The surface this binder covers is a mixed one: a helix with an acidic stretch and a greasy end, the small nonpolar turn that follows it, the start of the next strand, and an acidic loop reaching in from the side. It belongs to a polymerase nucleotidyl transferase domain-containing protein from unclassified Halobacteriales. The binder is a nanobody, a single antibody domain that reaches its target mainly through three loops, CDR1, CDR2 and CDR3. Both the structures and the changes in binding described here come from a computational model scoring predicted interfaces; none of them is measured in a laboratory.

Target sequence: MNDRVIRRACEAIDDIAARHALAIERIVVFGSYTREDDDETSDLDVVVVSPDWADETDRYARPIPLLLKWPREELPVPDIVPLTPEEFERRSNEEHDIVRTAVRTGLTVEP

Starting binder sequence: QVQLVESGGGSAQPGGSLRLSCAVSGSISSRALLGWFRQAPGKQRELVARIAAGGDGTNYADSVKGRFTISRDNGWNTVYLQSNSLKPEDSAVYYCNVFIRRSVFGRAYNYWGQGTQVTVSS

The two are predicted to dock like this:
């Protein structure tokens, strides 16, 4: 996984979210470098954590502002796992959960 | 460092209005989010409204849409919550919040005021 692509994708998430007054507490990028092949459909796998989604129980609605404004000409289309902090904490501690795997193997780049 | 001081809480009758204010001291970036949360007894703290420091974006909880309006003064670092058509279920301690992410990979920071009580008669 290219560190430059990761940084730009996280910047895009943060920029779009700020314009929509959506707080992003955590971003975890995972999975993209472990693909077995260079299939023509490469997705950027990202856990995005926001406390502001507590009232939005339809998880398919949560990432819509991010996806509508996504700079798809410049960056891979993201596969977003959109969680509240409470959901993130719970799923990070469950065996066999992809969120736990993402936390343990995902990439967090220190500034 | 960011410090927050709320004012404007108090008692209201159903259907009444209150205007909450929050004085924000310290430097905040244009990427910061300013907001109000509330916590009623026995419930978790919940978002009421947010406003972007450097833009036009706002975000409201469904329970307050159309009744509450968040706003801010440019250059004075004050955040307001105009709370109209108050209901008994709006009774809670209201907290001013500033949310800042210093870096896209860095830790997010929440700054909180001490809270102001809003009580709407039942």

Residues are numbered sequentially along each chain, not by an antibody scheme.

How does the starting binder sit on this surface? In the model, CDR1 brings R31 to the target's acids D14 and D15, and L33 to the nonpolar patch of A18, A21, L22 and A23. In CDR2, R50 pairs with the target's D52 and N59 rests on A21. CDR3 does the most: F99 lies against A23, I24 and E25, R101 reaches D14 and the backbone of I24, V104 sits by C10, E11 and D14, and F105 covers R7, C10 and V109. From the framework, L47 adds a contact with D52.

Each round makes one replacement, or two together, in the running best, which at first is this starting design. A replacement is carried forward only if the predicted binding improves.

## Round 1: R31I

Does R31I, in CDR1, help or hurt the predicted binding? It hurts, and by a large margin, so the starting design remains the running best.

What does the arginine do before it is replaced? Its positive charge forms salt bridges with the target's D14 and D15. Isoleucine has no charge and no polar group to offer, and the model can't place the changed binder with confidence, so there are no new contacts to read. The likely reason is that a greasy side chain is poor company for two acids.

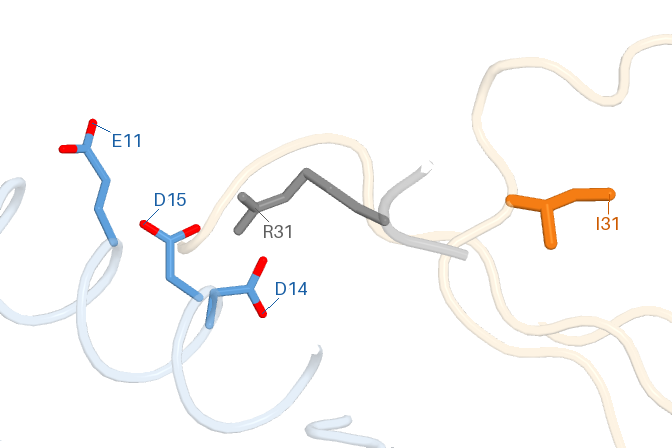
R31I, with the old side chain in gray, the new one in orange and the target's E11, D14 and D15 in blue; the variant is laid onto the earlier design's pose. Dashes in these pictures mark polar contacts in a single prediction; the text goes by what most predictions agree on, which may be fewer bonds.

## Round 2: G57R

Would G57R, in CDR2, leave the binder binding the target any differently from the running best? Yes, far more weakly, according to the model. The glycine stays.

G57 makes only glancing contact with the target's R19 and A21, as one expects of a residue with no side chain. Arginine is long and positively charged, and here it arrives beside R19, which carries the same charge. Bulk and repulsion could both contribute, though the model settles on no reliable arrangement that would show it.

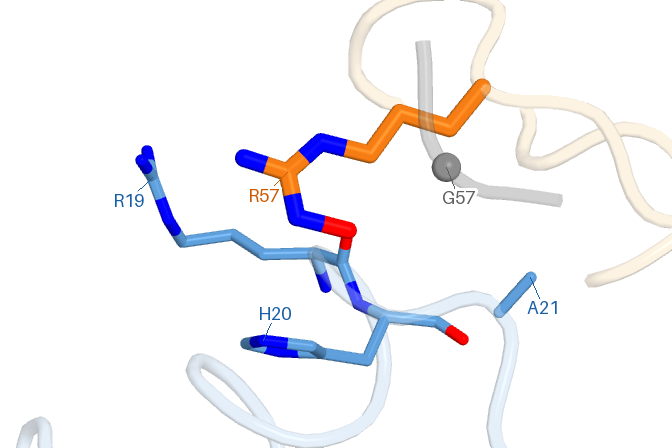
G57R, with the target's R19, H20 and A21.

## Round 3: F105H

Is the predicted binding lower or higher after F105H, in CDR3? Lower, plainly so, and the running best is unchanged.

F105 covers R7, C10 and V109 on the target. H105 gives up all three and only grazes E110. Two neighbors lose ground too: L47 no longer touches D52, and V104 no longer touches E11. Histidine also has a ring, so why isn't that enough? Probably because it is the more polar of the two, and less at home against C10 and V109.

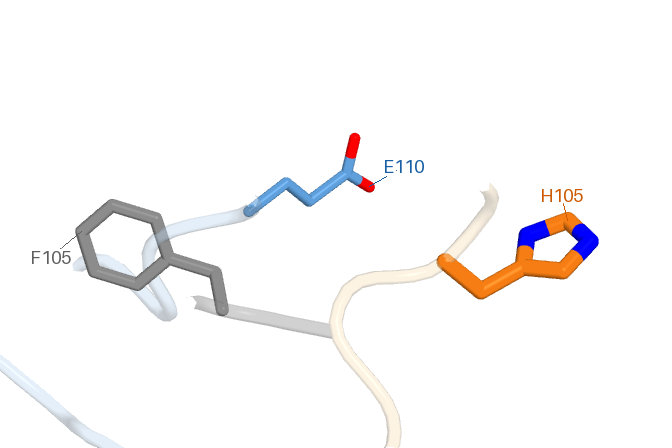
F105H, with the target's E110; the old binder is laid onto the new pose.

## Round 4: F99V

Does F99V, at the other aromatic residue of CDR3, help or hurt? The prediction is that it hurts, and severely. The phenylalanine is kept.

F99 lies against the target's A23, I24 and E25, where the turn runs into the strand. Valine is nonpolar as well, so greasiness alone can't be the whole requirement. What valine lacks is size and an aromatic ring, and it probably leaves much of that surface uncovered. The model finds no dependable pose for it, so this stays an inference.

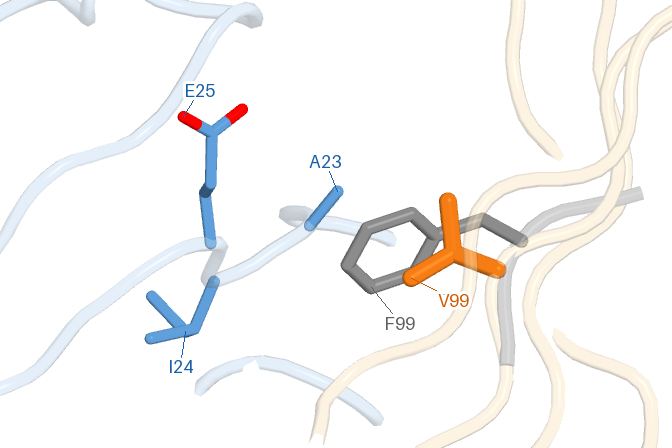
F99V, with the target's A23, I24 and E25.

## Round 5: R31K

Would R31K leave the binder binding the target any differently from the running best? No, the model expects essentially the same binding. With no gain, the arginine stays in the running best.

This returns to the CDR1 position of the first round, now with the positive charge kept. R31 has salt bridges with both D14 and D15; K31 keeps only the one with D15. Losing a salt bridge at no visible cost suggests that the pairing with D14 adds little overall from this position.

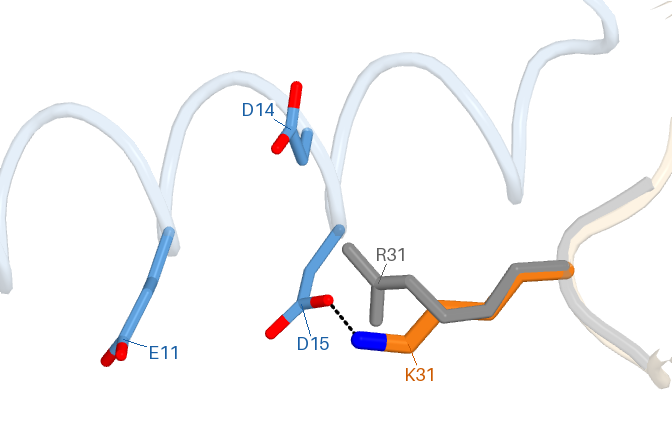
R31K, with the target's E11, D14 and D15.

## Round 6: V104R

Is the predicted binding lower or higher after V104R, in CDR3? Lower, and by a wide margin. The valine remains.

V104 sits against the target's C10, E11 and D14. Two of those are acids, so shouldn't an arginine be welcome? The prediction says otherwise, and the model finds no placement it trusts. Arginine is much larger than valine, and the likeliest reading is that this spot has no room for it, whatever its charge might offer.

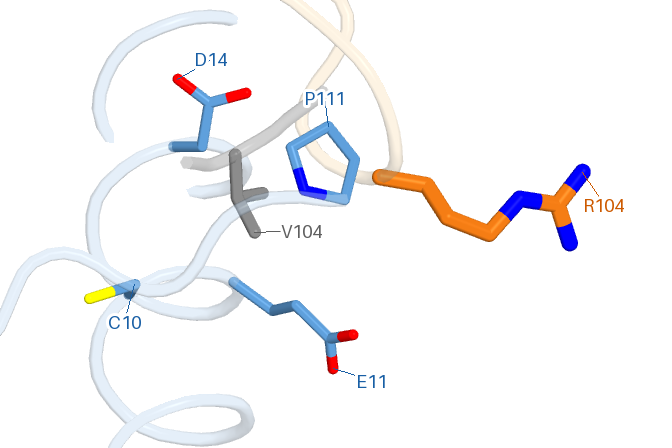
V104R, with the target's C10, E11, D14 and P111; the variant is laid onto the earlier design's pose.

## Round 7: I51V

Does I51V, in CDR2, help or hurt? Neither, by the model's estimate: the binding is about the same, and the isoleucine stays.

I51 has only a light touch on the target's A21, and V51 has no lasting contact at all. L47 also loses its contact with D52. Valine is just slightly smaller than isoleucine and equally nonpolar, so a small effect is no surprise at a position that does so little at the interface.

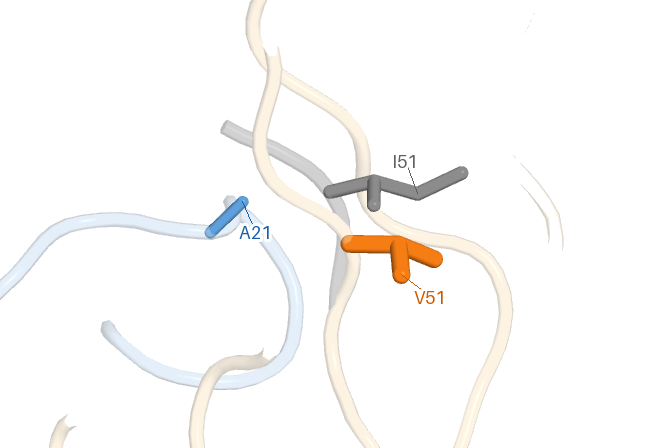
I51V, with the target's A21.

## Round 8: R101K

Would R101K, in CDR3, leave the binder binding the target any differently from the running best? Yes, more strongly, the model predicts. K101 is carried forward, and the design that holds it becomes the running best.

R101 makes a salt bridge with the target's D14, a hydrogen bond to the backbone of I24, and a packing contact with I24. K101 keeps the first two and gives up the third, and F99 loses its contact with I24 as well. The count of contacts therefore falls while the prediction improves, which the contacts themselves don't explain. Perhaps the slimmer lysine delivers the same charge at less cost.

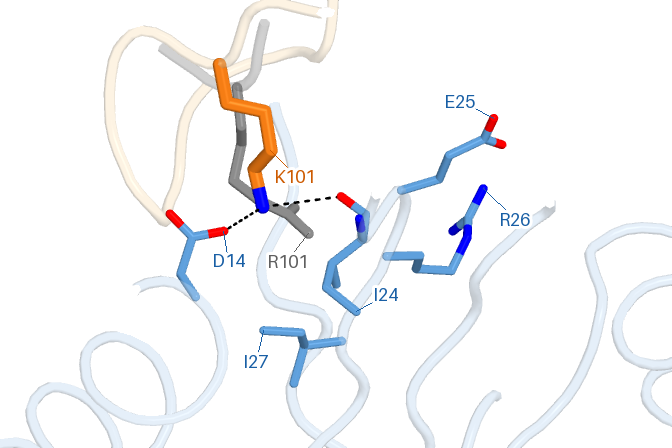
R101K, with the target's D14, I24, E25, R26 and I27.

## Round 9: N59Q/F105N

Is the predicted binding lower or higher after N59Q/F105N, one replacement in CDR2 and one in CDR3? Much lower. Neither is kept.

N59 packs on the target's A21 and makes hydrogen bonds to the backbone of A21 and to D52. Q59 keeps everything but the bond to D52. N105 loses far more: the contacts with R7, C10 and V109 all go, and nothing steady replaces them. Elsewhere, R31 loses its salt bridge with D14 and L47 its contact with D52, while K101 now packs on D14. F105H has already hurt by itself, so the polar N105 is a natural suspect, but the two replacements came together and the loss can't be divided between them.

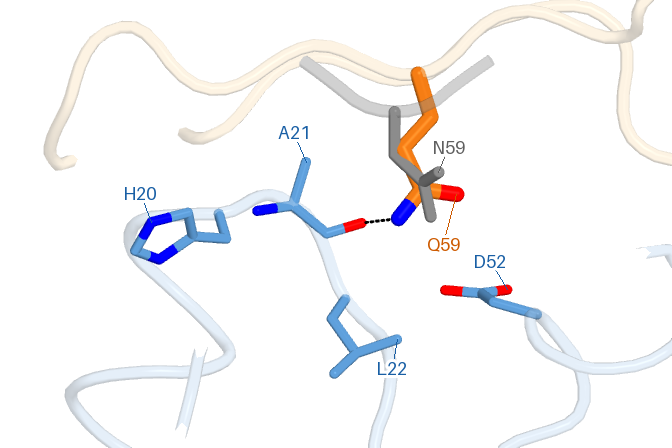
N59Q, with the target's H20, A21, L22 and D52.

## Round 10: R31N

Does R31N help or hurt? Neither, as far as the model can tell. Binding is about the same, and R31 stays in the running best.

Here both salt bridges, to D14 and to D15, disappear, and N31 has no lasting contact with the target. So is the charge needed? Apparently not. Asparagine is uncharged like isoleucine, yet only isoleucine did damage here. The difference may be that asparagine is polar, and so sits more easily near acids and water.

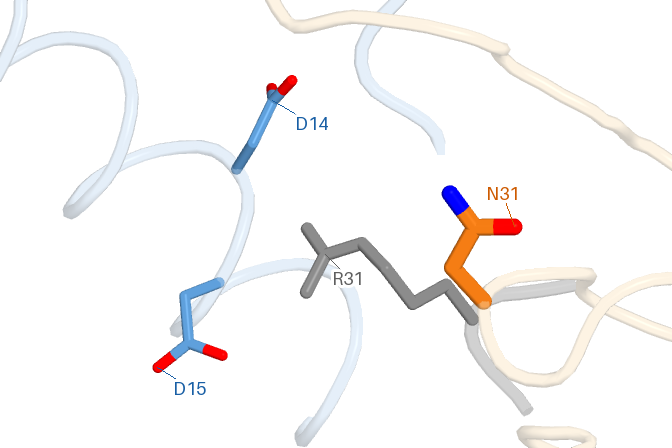
R31N, with the target's D14 and D15.

## Round 11: R50N/G57L

Would R50N/G57L, both in CDR2, leave the binder binding the target any differently from the running best? Yes, far more weakly, on the model's reckoning. Both original residues stay.

R50 packs on the target's A21 and D52 and forms a salt bridge with D52. Asparagine has no charge with which to keep that bridge. G57 is the glycine that barely meets R19 and A21, and leucine puts a bulky side chain there. Either change could be costly, but no confident arrangement emerges, and the pair doesn't reveal how much each contributes.

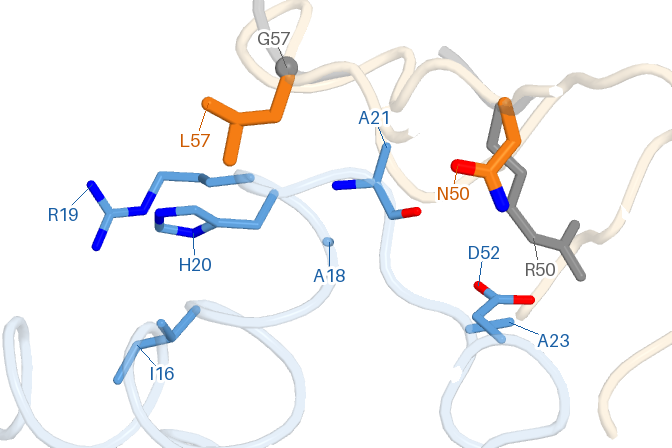
R50N/G57L, with the target's I16, A18, R19, H20, A21, A23 and D52; the variant is laid onto the earlier design's pose.

## Round 12: R31N/R107P

Is the predicted binding lower or higher after R31N/R107P, in CDR1 and CDR3? Higher. Both replacements are carried forward, and the running best now holds N31, K101 and P107.

N31 again gives up the salt bridges with D14 and D15 and merely brushes A18. At 107, arginine and proline both pack on the target's P111, so that contact survives. K101 gains packing on D14. Where does the improvement come from? R31N alone changed almost nothing in the same running best, which points toward R107P or the combination. Proline is more rigid than arginine and may steady the loop, but R107P is never tried alone.

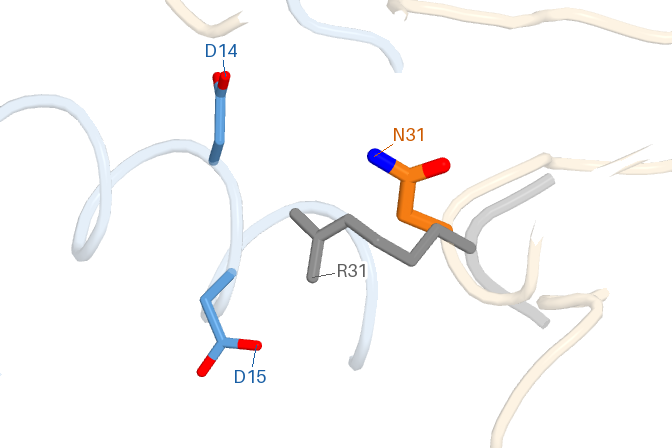
R31N, with the target's D14 and D15.

## Round 13: K101R

Does K101R, which restores the starting residue in CDR3, help or hurt? It is predicted to hurt, plainly, and the lysine stays.

R101 recovers its salt bridge with D14 and makes hydrogen bonds to the backbone of both I24 and E25, one more than lysine manages. It loses the packing on D14. Further off, L47 and R50 stop packing on D52, while F105 gains a contact with L107. The extra hydrogen bond evidently doesn't pay for the change. Arginine's greater bulk may be what disturbs the surrounding fit.

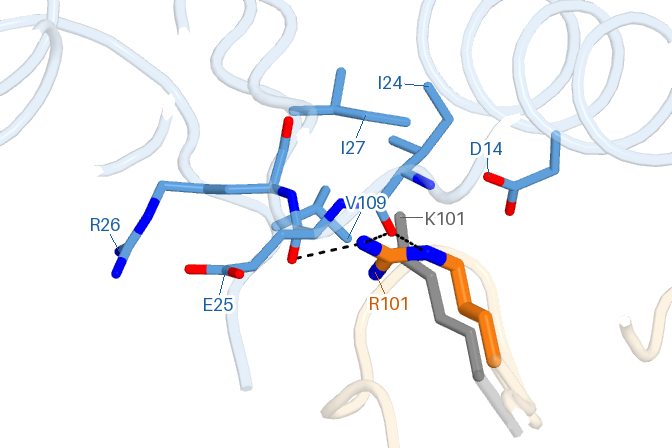
K101R, with the target's D14, I24, E25, R26, I27 and V109.

## Round 14: G57F

Would G57F leave the binder binding the target any differently from the running best? Yes, more weakly, by prediction. The glycine is kept once more.

This time the new side chain does find a partner: F57 packs on the target's R19 and H20. But N59, close by in the same loop, loses both its hydrogen bond to the backbone of A21 and its packing there. The large ring seems to buy its own contact at a neighbor's expense.

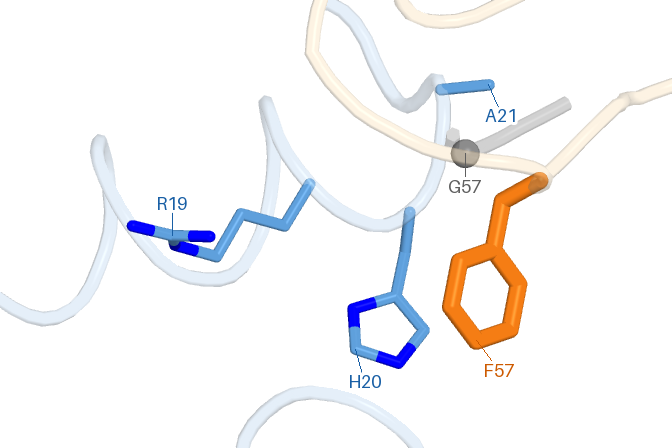
G57F, with the target's R19, H20 and A21.

## Round 15: G57S

Is the predicted binding lower or higher after G57S, a far smaller step from glycine? Lower, and plainly so. G57 remains.

S57 gains a hydrogen bond to the backbone of the target's R19, which sounds like an improvement. Against that, L33 loses its contact with A18, and the binder's D62 comes close to the target's E56, two negative charges that repel. If even serine costs something, the likely lesson is that this position has little room for any side chain.

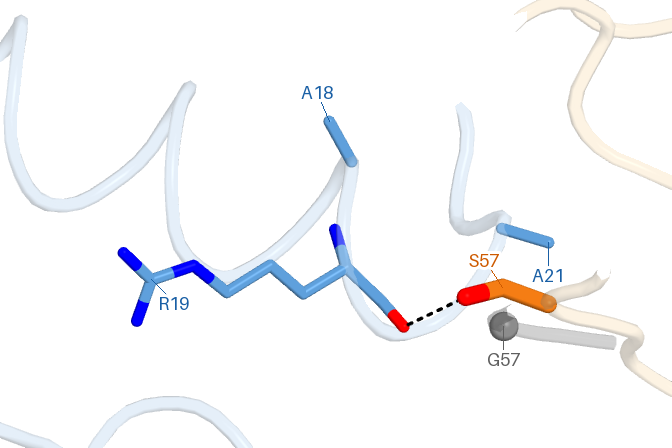
G57S, with the target's A18, R19 and A21.

## Round 16: S103D

Does S103D, in CDR3, help or hurt? It helps, the model predicts. D103 is carried forward, joining N31, K101 and P107 in the running best.

S103 has no steady contact with the target, so there is little to lose. D103 forms a salt bridge with the target's R7. That is the simplest explanation available: a negative charge placed where a positive one is waiting, at a position that was idle.

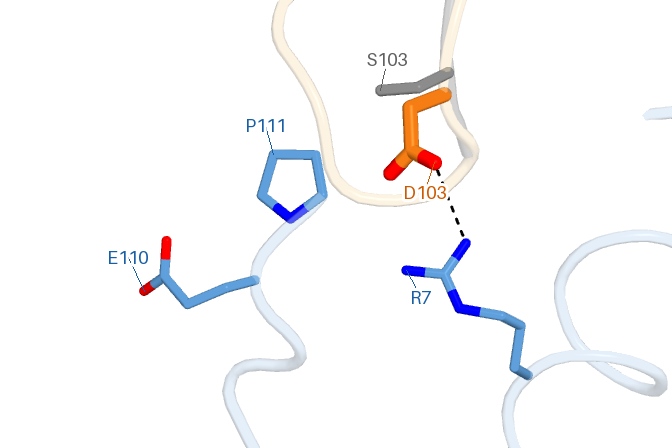
S103D, with the target's R7, E110 and P111.

## Round 17: K101R

Would K101R, now tried beside D103, leave the binder binding the target any differently from the running best? Yes, far more weakly, in the model's view. K101 stays.

R101 holds its salt bridge with D14 and packs on I24 and I27, but the hydrogen bond to the backbone of I24 is gone. As before, L47 and R50 lose their packing on D52, and N59 also loses its hydrogen bond to the backbone of A21. F105 picks up a contact with I6. The charge is the same in both residues, so arginine's larger size is again the likelier trouble.

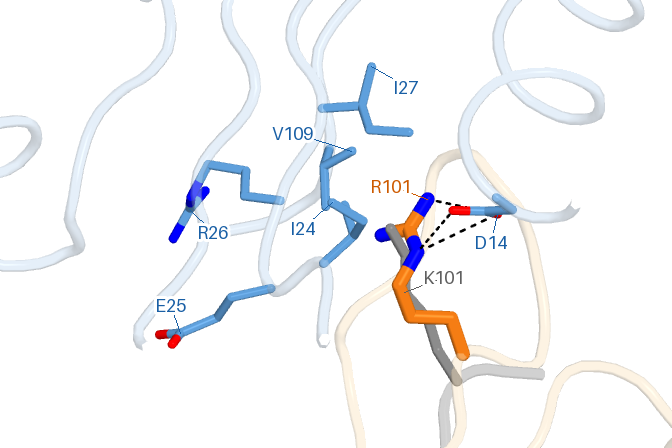
K101R in the later running best, with the target's D14, I24, E25, R26, I27 and V109.

## Round 18: L33K

Is the predicted binding lower or higher after L33K, in CDR1? Much lower. The leucine stays.

L33 packs on A18, A21, L22 and A23, all of them nonpolar. Lysine would bring a positive charge into that patch with no acid among those four to answer it. The model offers no trustworthy pose, but the mismatch of charge and grease is the probable cause.

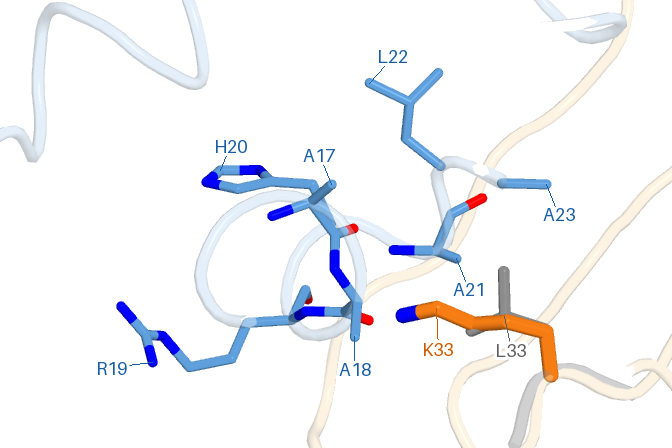
L33K, with the target's A17, A18, R19, H20, A21, L22 and A23; the variant is laid onto the earlier design's pose.

## Round 19: L33I

Does L33I help or hurt? Neither; the predicted binding is about the same, and L33 is kept.

I33 packs on the same four residues, A18, A21, L22 and A23. Around it, A52 gains packing on R19 and G57 gains a backbone-to-backbone hydrogen bond with R19, while N59 loses its bond to the backbone of A21. Leucine and isoleucine are equally greasy and nearly the same size, which probably explains why the patch accepts either.

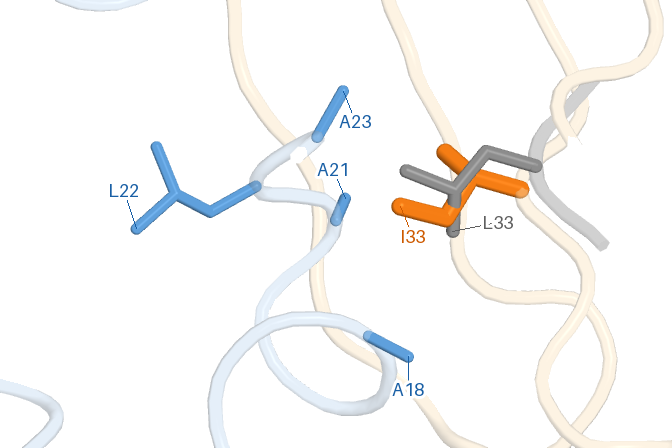
L33I, with the target's A18, A21, L22 and A23.

## The design after the last round

Which design stands at the end? It is the one reached with S103D: the starting binder carrying R31N, R101K, S103D and R107P. Its predicted binding is far stronger than the starting design's, and the model is confident of its interface.

Final binder sequence: QVQLVESGGGSAQPGGSLRLSCAVSGSISSNALLGWFRQAPGKQRELVARIAAGGDGTNYADSVKGRFTISRDNGWNTVYLQSNSLKPEDSAVYYCNVFIKRDVFGPAYNYWGQGTQVTVSS

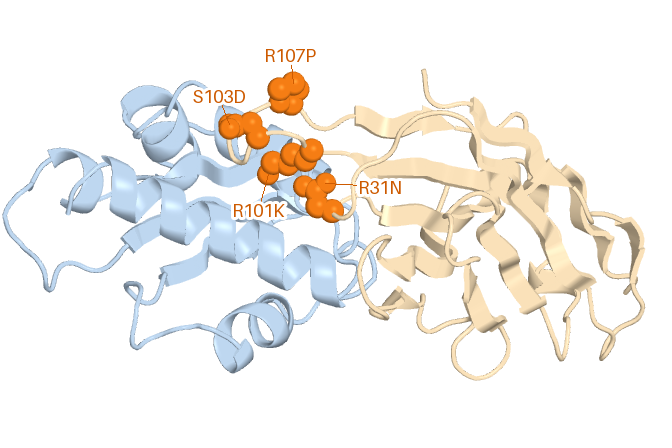
The whole final complex, with the target in pale blue, the binder in pale orange, and the side chains that differ from the start shown as orange spheres.

## What this target wants from a binder

Which positions carry the interface? The predictions favor nonpolar side chains over the target's nonpolar ground. Position 33 wants leucine or isoleucine against A18, A21, L22 and A23, and a charge there is to be avoided. Position 99 wants the full size of phenylalanine near A23. Position 105 also favors phenylalanine, over R7, C10, V29 and V109: histidine hurts there, and asparagine fails too, though only in company with N59Q. Between them, V104 is best left small and nonpolar.

Where does charge pay? At 101, where lysine meets D14 and outdoes arginine in every comparison, and at 103, where aspartate meets R7. R50 pairs with D52 and is probably worth keeping, but its only replacement came together with G57L. Position 31 is more forgiving: arginine, lysine and asparagine serve about equally well, while isoleucine does not.

What else should be left alone? G57, above all. Serine and phenylalanine both weaken the predicted binding despite making new contacts, and arginine does worse still. N59 holds the backbone of A21 and seems useful, though it was never tested alone. Proline at 107 looks promising on the same terms, since it arrived with R31N.

The broader lesson is that a new contact is not always a gain. On this surface the predictions favor a close nonpolar fit, a few charges set opposite their partners, and no added bulk where the binder already lies close.